The binder, a nanobody, covers a patch on an excisionase-like domain-containing protein from Burkholderiales. The patch combines hydrophobic side chains from the target's helices with a neighbouring loop and the charged tail at its C-terminus. Every structure and outcome here is a computed prediction, and none has been tested in the lab.

The target sequence is: MECRYCHRQKVAAMSAVLPQKMPRLVPIAEWAKIVFGEHAPCGNTLRRWTHEGRISPQPKRVGNNYFVPPSAEYRGD

The starting nanobody is: QVQLQESGGGLVMTGGSLRLSCAVSGRTSSIAVIAWFRQAPGKEREFVSGMVWVTGRTYSADSVKDRFTISRDKTKNTVYLQMNSLKPEDTAVYYCAADRRYSPATLYPVSGYKYWGQGTQVTVSS

Predicted starting complex, target first:
């Protein structure tokens, strides 16, 4: 399954329910763009950081994706 | 347990240049963000320029972004602030600061930084 297909269907559904009734969670890739901008790392790096505990609060796994609050912080080693 | 030591301050004429250094020691792998702040007499400590450690992305306050540049030398664990076109209003004590956590909300405020150096004086005369 293409990453873009998941983005169009599942992320769009969460975006369509904008902050009225949903927890404020975004895909970890969107969080990375907020925090790092054009320097955001790839998905493999974000999954590694998740396993290493570098993202606080700990990302929630939903299916094959990770979700965090937009306010999550990056932590060094 | 990160230690920061600033150096390179001094007296300089308006229009001159100065390069500040911040030597970083201790658990340097734990740093997520490092920044320069300054405090003029009677004023609040204010953000000057910062660097997100893992990506190298930099930010500068609007008042200095065309004149000051933050950089680092990873081989020496040293961060620099190159200050060009200095003005009397740049006169302040300059501090190096770092923190183990980073987000956009914690970049600019003093409260976002746990580790601080002692400061180095920069005086710009007319």
């Amino acid at each position: 399954m293409e990453c873009r297909y998941c983005h169009r269907q599942k992320v769009a559904a969460m975006s369509a329910v904008l902050p009225q009734k949903m927890p404020r969670l975004v895909p970890i890739a969107e969080w990375a763009k907020i925090v790092f901008g054009e320097h955001a790392p790839c998905g493999n790096t974000l999954r590694r950081w998740t396993h290493e505990g570098r993202i606080s609060p700990q990302p929630k796994r939903v299916g094959n994706n990770y979700f965090v609050p937009p306010s999550a912080e990056y932590r060094g080693d | 347990q990160v230690q920061l030591q600033e150096s390179g301050g001094g007296l300089v004429m308006t229009g001159g240049s100065l390069r500040l250094s911040c030597a970083v020691s201790g658990r340097t792998s734990s740093i997520a963000v490092i920044a320069w702040f300054r405090q003029a007499p009677g004023k609040e400590r204010e953000f000057v320029s910062g660097m997100v450690w893992v990506t190298g992305r930099t930010y500068s306050a609007d008042s200095v972004k065309d004149r000051f540049t933050i950089s680092r030398d990873k081989t020496k664990n040293t961060v620099y602030l190159q200050m060009n076109s200095l003005k009397p209003e740049d006169t302040a004590v300059y501090y190096c600061a770092a923190d183990r956590r980073y987000s956009p909300a914690t970049l600019y405020p003093v409260s976002g930084y746990k580790y601080w150096g002692q400061g180095t004086q920069v005086t710009v005369s007319s």

Numbering runs sequentially along each chain, with no antibody scheme. At the start, the binder's CDR2 lies over target F36, H39 and W49, CDR3 runs along target E73 to G76 and reaches V35, and CDR1 meets target Y74 and D77. Every replacement is in the binder, and each step is compared with the parent sequence, meaning the best design so far.

Step 1 is I31H, which is predicted to weaken binding sharply. Binder I31, in CDR1, only grazes target G76, yet with histidine there the nanobody can no longer be placed reliably. So slight a contact does not explain the loss. The isoleucine may support the shape of the binder's own loops, a job that a polar ring could do poorly.

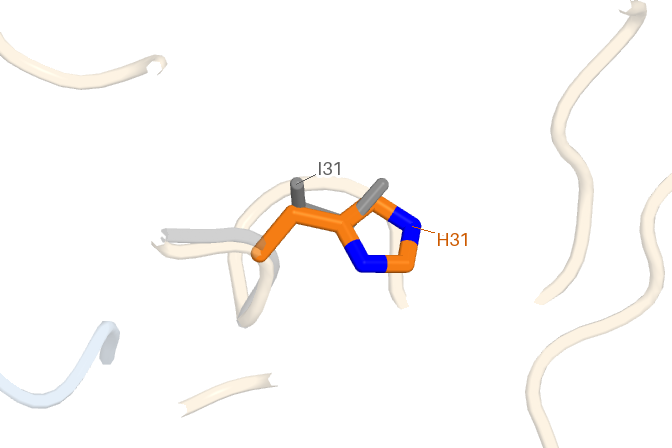
Binder I31H is shown with no target residue near enough to draw; in the close-ups, the old side chain is gray, the new one orange and target residues blue. The close-ups each come from a single predicted structure, whose polar contacts are dashed; the discussion ignores those that don't recur across predictions.

Step 2 combines S29M, T55K and R101Y, and predicted binding is greatly reduced. In the parent sequence, S29 makes a backbone hydrogen bond with target D77, T55 rests against target F36 and H39, and R101 forms a salt bridge with target E73 while lying along R75. The variant has no dependable pose. Tyrosine cannot keep the salt bridge, and lysine brings a charge next to an aromatic patch, so either could be responsible.

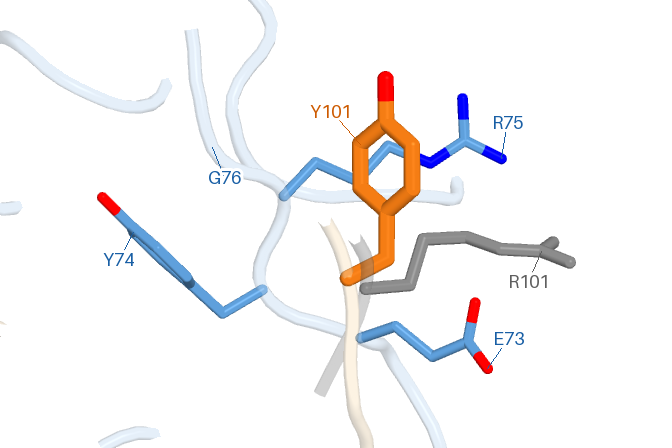
Binder R101Y is shown near target E73, Y74, R75 and G76, with the variant laid onto the earlier design's pose.

With S29R, T55S and Y59W in step 3, the modelled interaction gets weaker. R29 keeps the backbone bond to target D77, and W59 only brushes target V35, as the tyrosine did. Serine at 55, a methyl group smaller than threonine, still touches target F36 but loses H39. Binder R57 also moves its hydrogen bond from the backbone of target F36 to that of V35. Thinner packing at 55 is a plausible cause, though it is not isolated.

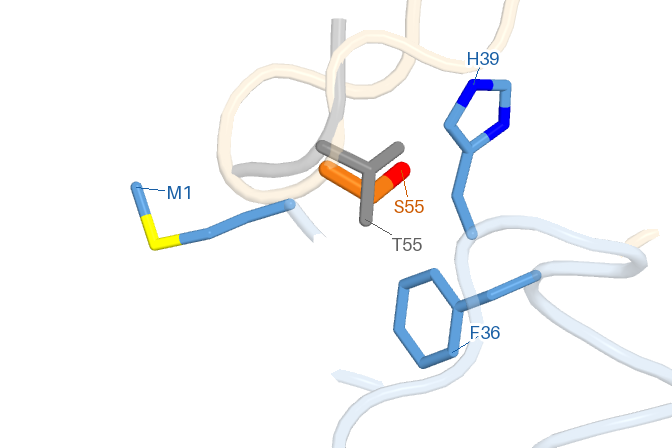
Binder T55S is shown with target M1, F36 and H39.

Step 4, made up of S30R, R57H, R100G and Y102R, is predicted to be strongly deleterious. No reliable complex emerges. In the parent sequence, R57 hydrogen bonds to the backbone of target F36, while Y102 lies against target V35 and bonds to the backbones of V35 and Y74. Binder R100 pairs its backbone with target G76, and S30 is only peripheral. Histidine lacks arginine's reach, arginine is a poor copy of a phenol ring, and glycine may loosen CDR3, so there are several suspects.

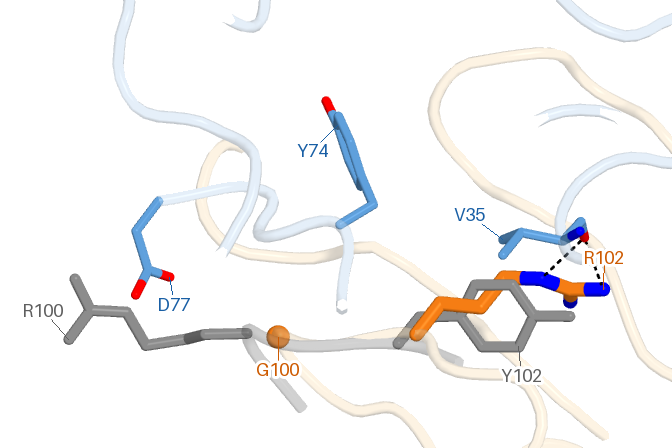
Binder Y102R and R100G are shown with target V35, Y74 and D77.

Step 5 brings S30D, T55V and R100S, and predicted binding is essentially unchanged. D30 now touches target D77. V55 keeps the contacts with target F36 and H39 and adds a bond from its backbone to H39. S100 retains the backbone pairing with target G76 and also hydrogen bonds to D77. Elsewhere, binder R57 gains a bond to the backbone of target V35, and S29 loses its bond to D77. Gains and losses may cancel, but the arginine at 100 is dispensable in this combination. The parent sequence stays.

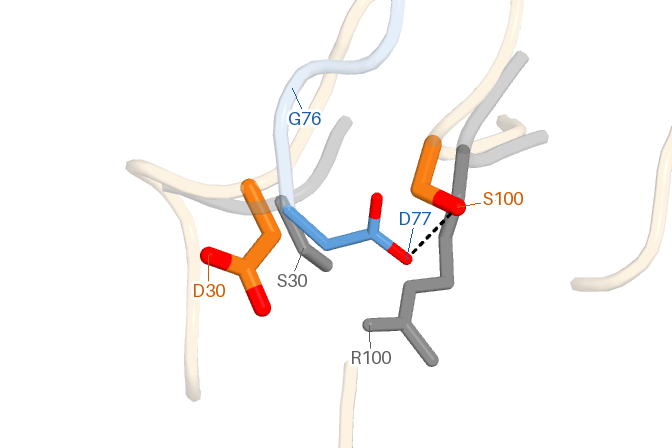
Binder R100S and S30D are shown with target G76 and D77.

In step 6, S30I, R100I, R101Y and S103N make the modelled interaction much weaker. The pose becomes too uncertain to read. These replacements alter much of the face that meets the target's tail: S30 and R100 sit by target G76, and R101 and S103 by E73. Losing the salt bridge is a feature shared with step 2, although greasy isoleucines near the acidic target D77 could also contribute.

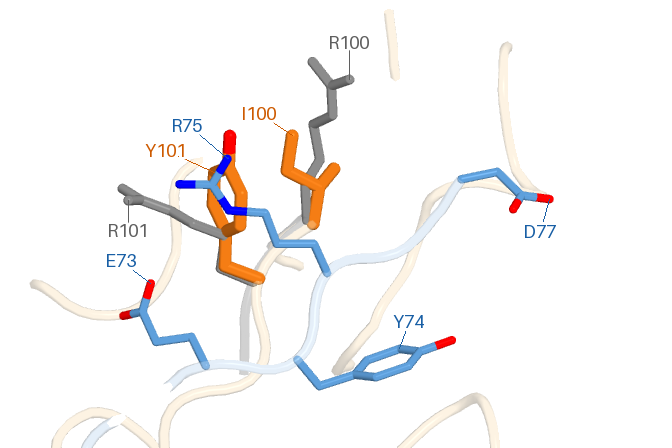
Binder R101Y and R100I are shown near target E73, Y74, R75 and D77, with the variant laid onto the earlier design's pose.

Step 7 introduces G56Y, R100T and S103T, which together are predicted to strengthen binding. T100 keeps the backbone pairing with target G76, T103 touches target E73 as the serine did, and Y56 has no consistent contact. Binder S29 loses its bond to target D77, and V54 loses contact with target F36, so the contacts do not account for the gain. Replacing a glycine and adding β-branched threonines might stiffen the loops. All three replacements enter the parent sequence.

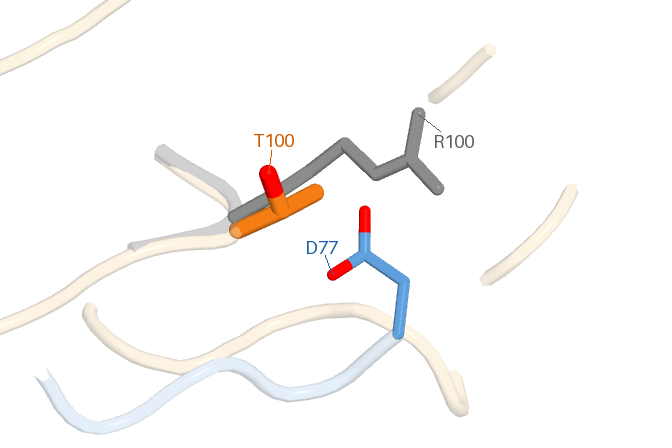
Binder R100T is shown with target D77.

For step 8, the replacements are I31V, Y56G, L107V and Y108R, and predicted binding is severely reduced. The model cannot settle on a placement. Binder I31 only skims target G76, and the other three positions have no consistent contact, so direct interactions offer no explanation. Shrinking or charging these hydrophobic side chains may disturb how the loops fold against the nanobody.

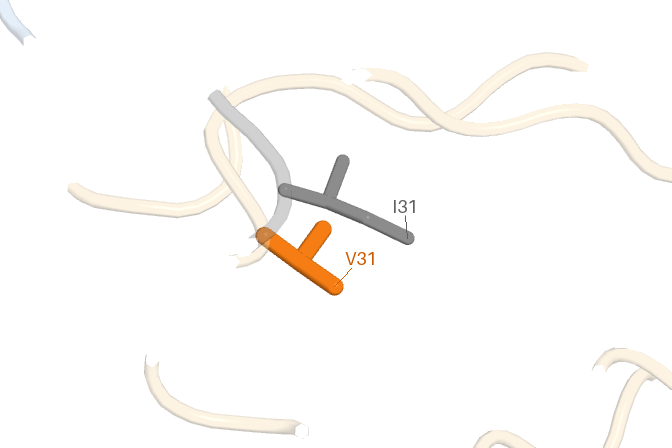
Binder I31V is shown, with no target residue close enough to draw.

Step 9 tries S29Q, R57N, Y102Q and P104V, a set predicted to be highly deleterious. Again there is no trustworthy pose. S29 is marginal by now, but R57 bonds to the backbone of target F36, Y102 covers target V35 and F36, and P104 sits against V35. Asparagine is much shorter than arginine, glutamine has no ring, and valine lacks proline's backbone restraint. Together they probably dismantle the grip on this hydrophobic patch.

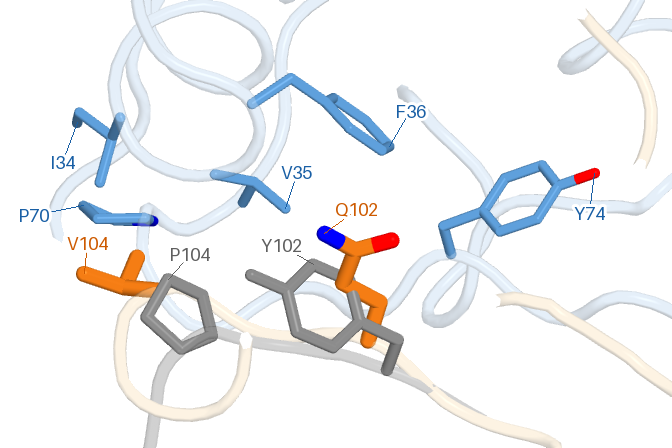
Binder Y102Q and P104V are shown with target I34, V35, F36, P70 and Y74.

After T55V, A105L, P109L and G112S in step 10, predicted binding is improved. V55, similar in shape to threonine but nonpolar, stays on target F36 and gives up H39, which binder Y56 now contacts. Binder R57 also leaves H39 and trades its bond to the backbone of target F36 for bonds to the backbones of I34 and V35. L105 just reaches target S71, while L109 and S112 make no consistent contact. The rearranged CDR2 may explain the gain, but T55V was also in the neutral step 5 and cannot take sole credit. All four replacements are carried forward.

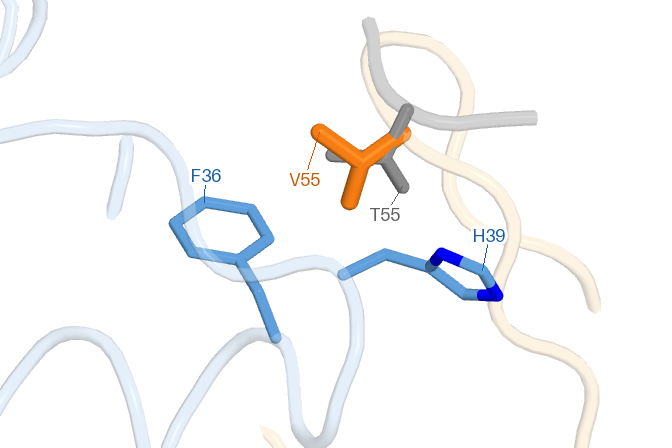
Binder T55V is shown with target F36 and H39.

Step 11 makes S29D, A32V, Y56F and R101G, and the modelled interaction gets far weaker. D29 still only grazes target G76, and V32 still touches target Y74. F56 loses contact with target H39, and G101 gives up both the salt bridge to target E73 and the packing along R75. Binder V54 also lets go of target W49, and Y102 of F36, although P104 gains I34. Stripping the side chain from 101 is the most obvious chemical loss, but not the only one.

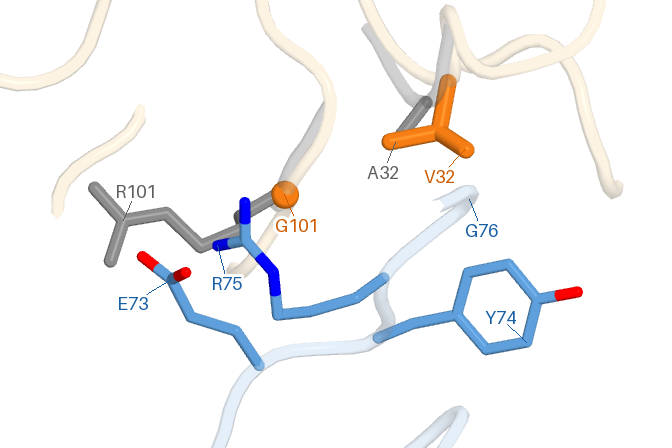
Binder R101G and A32V are shown with target E73, Y74, R75 and G76, with the old binder laid onto the new pose.

Step 12 consists of Y56G, Y102F and Y108R and is predicted to weaken binding substantially. F102 keeps the ring against target V35 and F36 and the backbone pairing with Y74, but it has no hydroxyl to bond to the backbone of V35. G56 scarcely reaches target H39, and position 108 stays out of contact. Binder R57 loses its bond to target I34 while regaining contact with H39, and binder Y59 picks up a bond to V35. The missing hydroxyl may matter, though Y56G and Y108R also featured in the large drop at step 8.

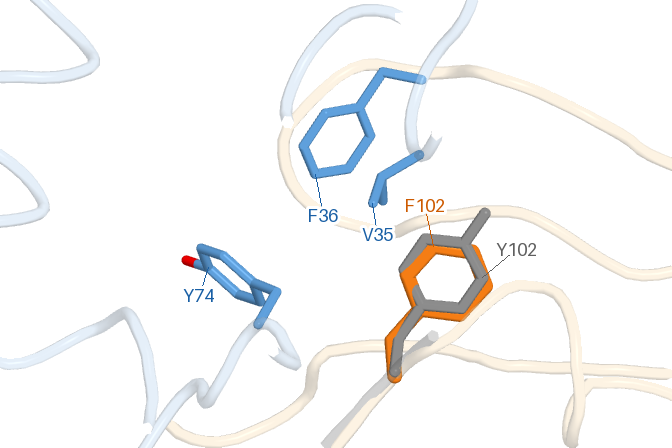
Binder Y102F is shown with target V35, F36 and Y74.

Step 13 is R57K alone, and predicted binding is drastically reduced. Lysine keeps the charge and touches target F36 and H39, but the hydrogen bonds to the backbones of target I34 and V35 disappear. Binder Y56 exchanges its packing on target H39 for a backbone bond. Arginine's flat guanidinium can donate to neighbouring carbonyls at once, like those exposed at the end of a helix. That geometry, more than charge, appears to be what this site needs.

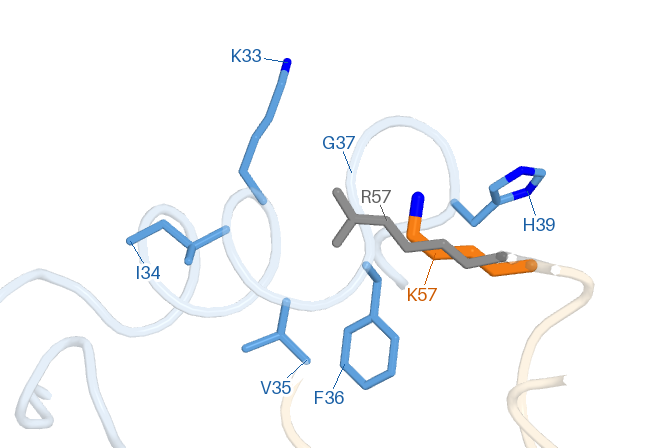
Binder R57K is shown with target K33, I34, V35, F36, G37 and H39.

S30D, R57Q and R101L, in step 14, are predicted to be very deleterious. The complex has no reliable arrangement. Glutamine is shorter than the arginine that bonds to target I34 and V35, and leucine cannot form a salt bridge with target E73. S30D puts an acid beside target D77, but it was tolerated in step 5, so the lost arginines are the likelier causes.

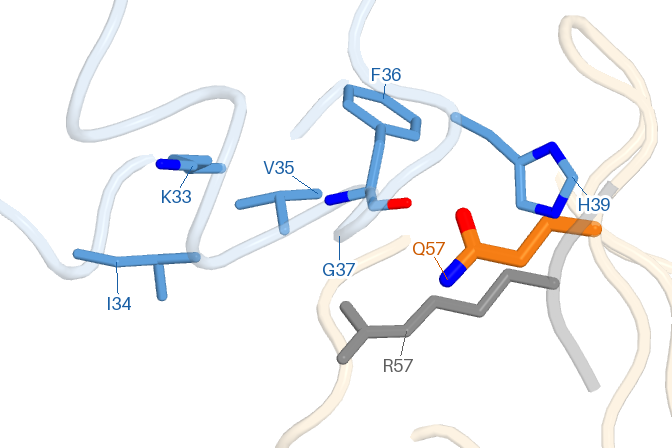
Binder R57Q is shown with target K33, I34, V35, F36, G37 and H39.

Step 15 combines S29R, R57M and Y102F, and the modelled interaction becomes much weaker. R29 merely brushes target G76, as serine did. M57 lies against target F36 and H39, and F102 against V35 and F36, but neither side chain can donate a hydrogen bond to the target's backbone at I34 or V35. Binder Y56 also loses H39. The result suggests that hydrophobic packing cannot stand in for those bonds.

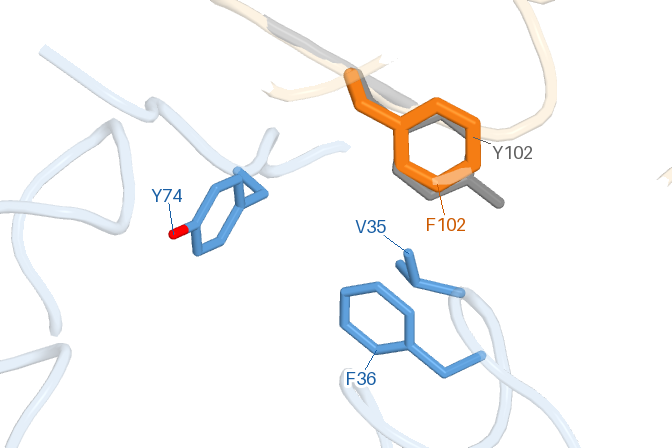
Binder Y102F is shown with target V35, F36 and Y74.

Step 16 is L107V alone, and it is predicted to be beneficial. Neither leucine nor valine at this CDR3 position makes a consistent contact, so the effect is presumably indirect, perhaps a better-seated loop. It also hints that the other replacements drove the drop in step 8, although the parent sequence was different then. L107V is kept.

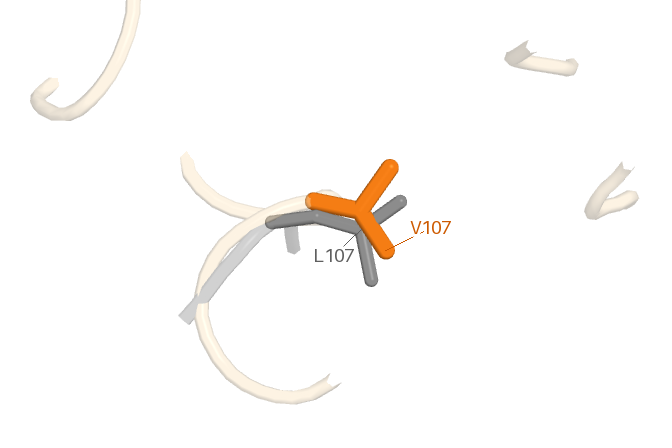
Binder L107V is shown, with no target residue close enough to draw.

This is the best design overall. It carries T55V, G56Y, R100T, S103T, A105L, L107V, P109L and G112S, has a confidently modelled interface, and is predicted to bind far better than the start.

The final sequence is: QVQLQESGGGLVMTGGSLRLSCAVSGRTSSIAVIAWFRQAPGKEREFVSGMVWVVYRTYSADSVKDRFTISRDKTKNTVYLQMNSLKPEDTAVYYCAADTRYTPLTVYLVSSYKYWGQGTQVTVSS

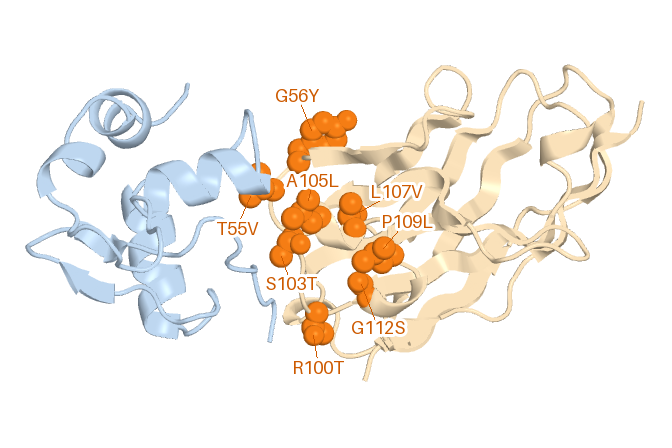
The final complex is shown with the target in pale blue, the binder in pale orange and the side chains that differ from the start as orange spheres.

The predictions favor a binder that covers the target's hydrophobic patch while hydrogen bonding to the backbone beside it. The clearest preference is for arginine at binder 57, reaching the backbones of target I34 and V35. Tyrosine at 102 offers a ring for target V35 and F36 and a hydroxyl for the V35 backbone, and arginine at 101 pairs with target E73, though both were only replaced in combinations. Around them, binder V52, V54, V55 and Y56 cover target F36, W49, Y74 and H39, while A32 touches Y74 and P104 touches V35. Along the tail, small hydroxyl-bearing side chains fit, with T100 bonding to target G76 and D77 and T103 lying against E73.

The predictions argue against swapping R57 even for lysine, dropping the hydroxyl at 102 or the charge at 101, and putting histidine at 31. They also argue against ignoring positions with little or no target contact, since keeping isoleucine at 31 and choosing valine at 107 are each favored on their own.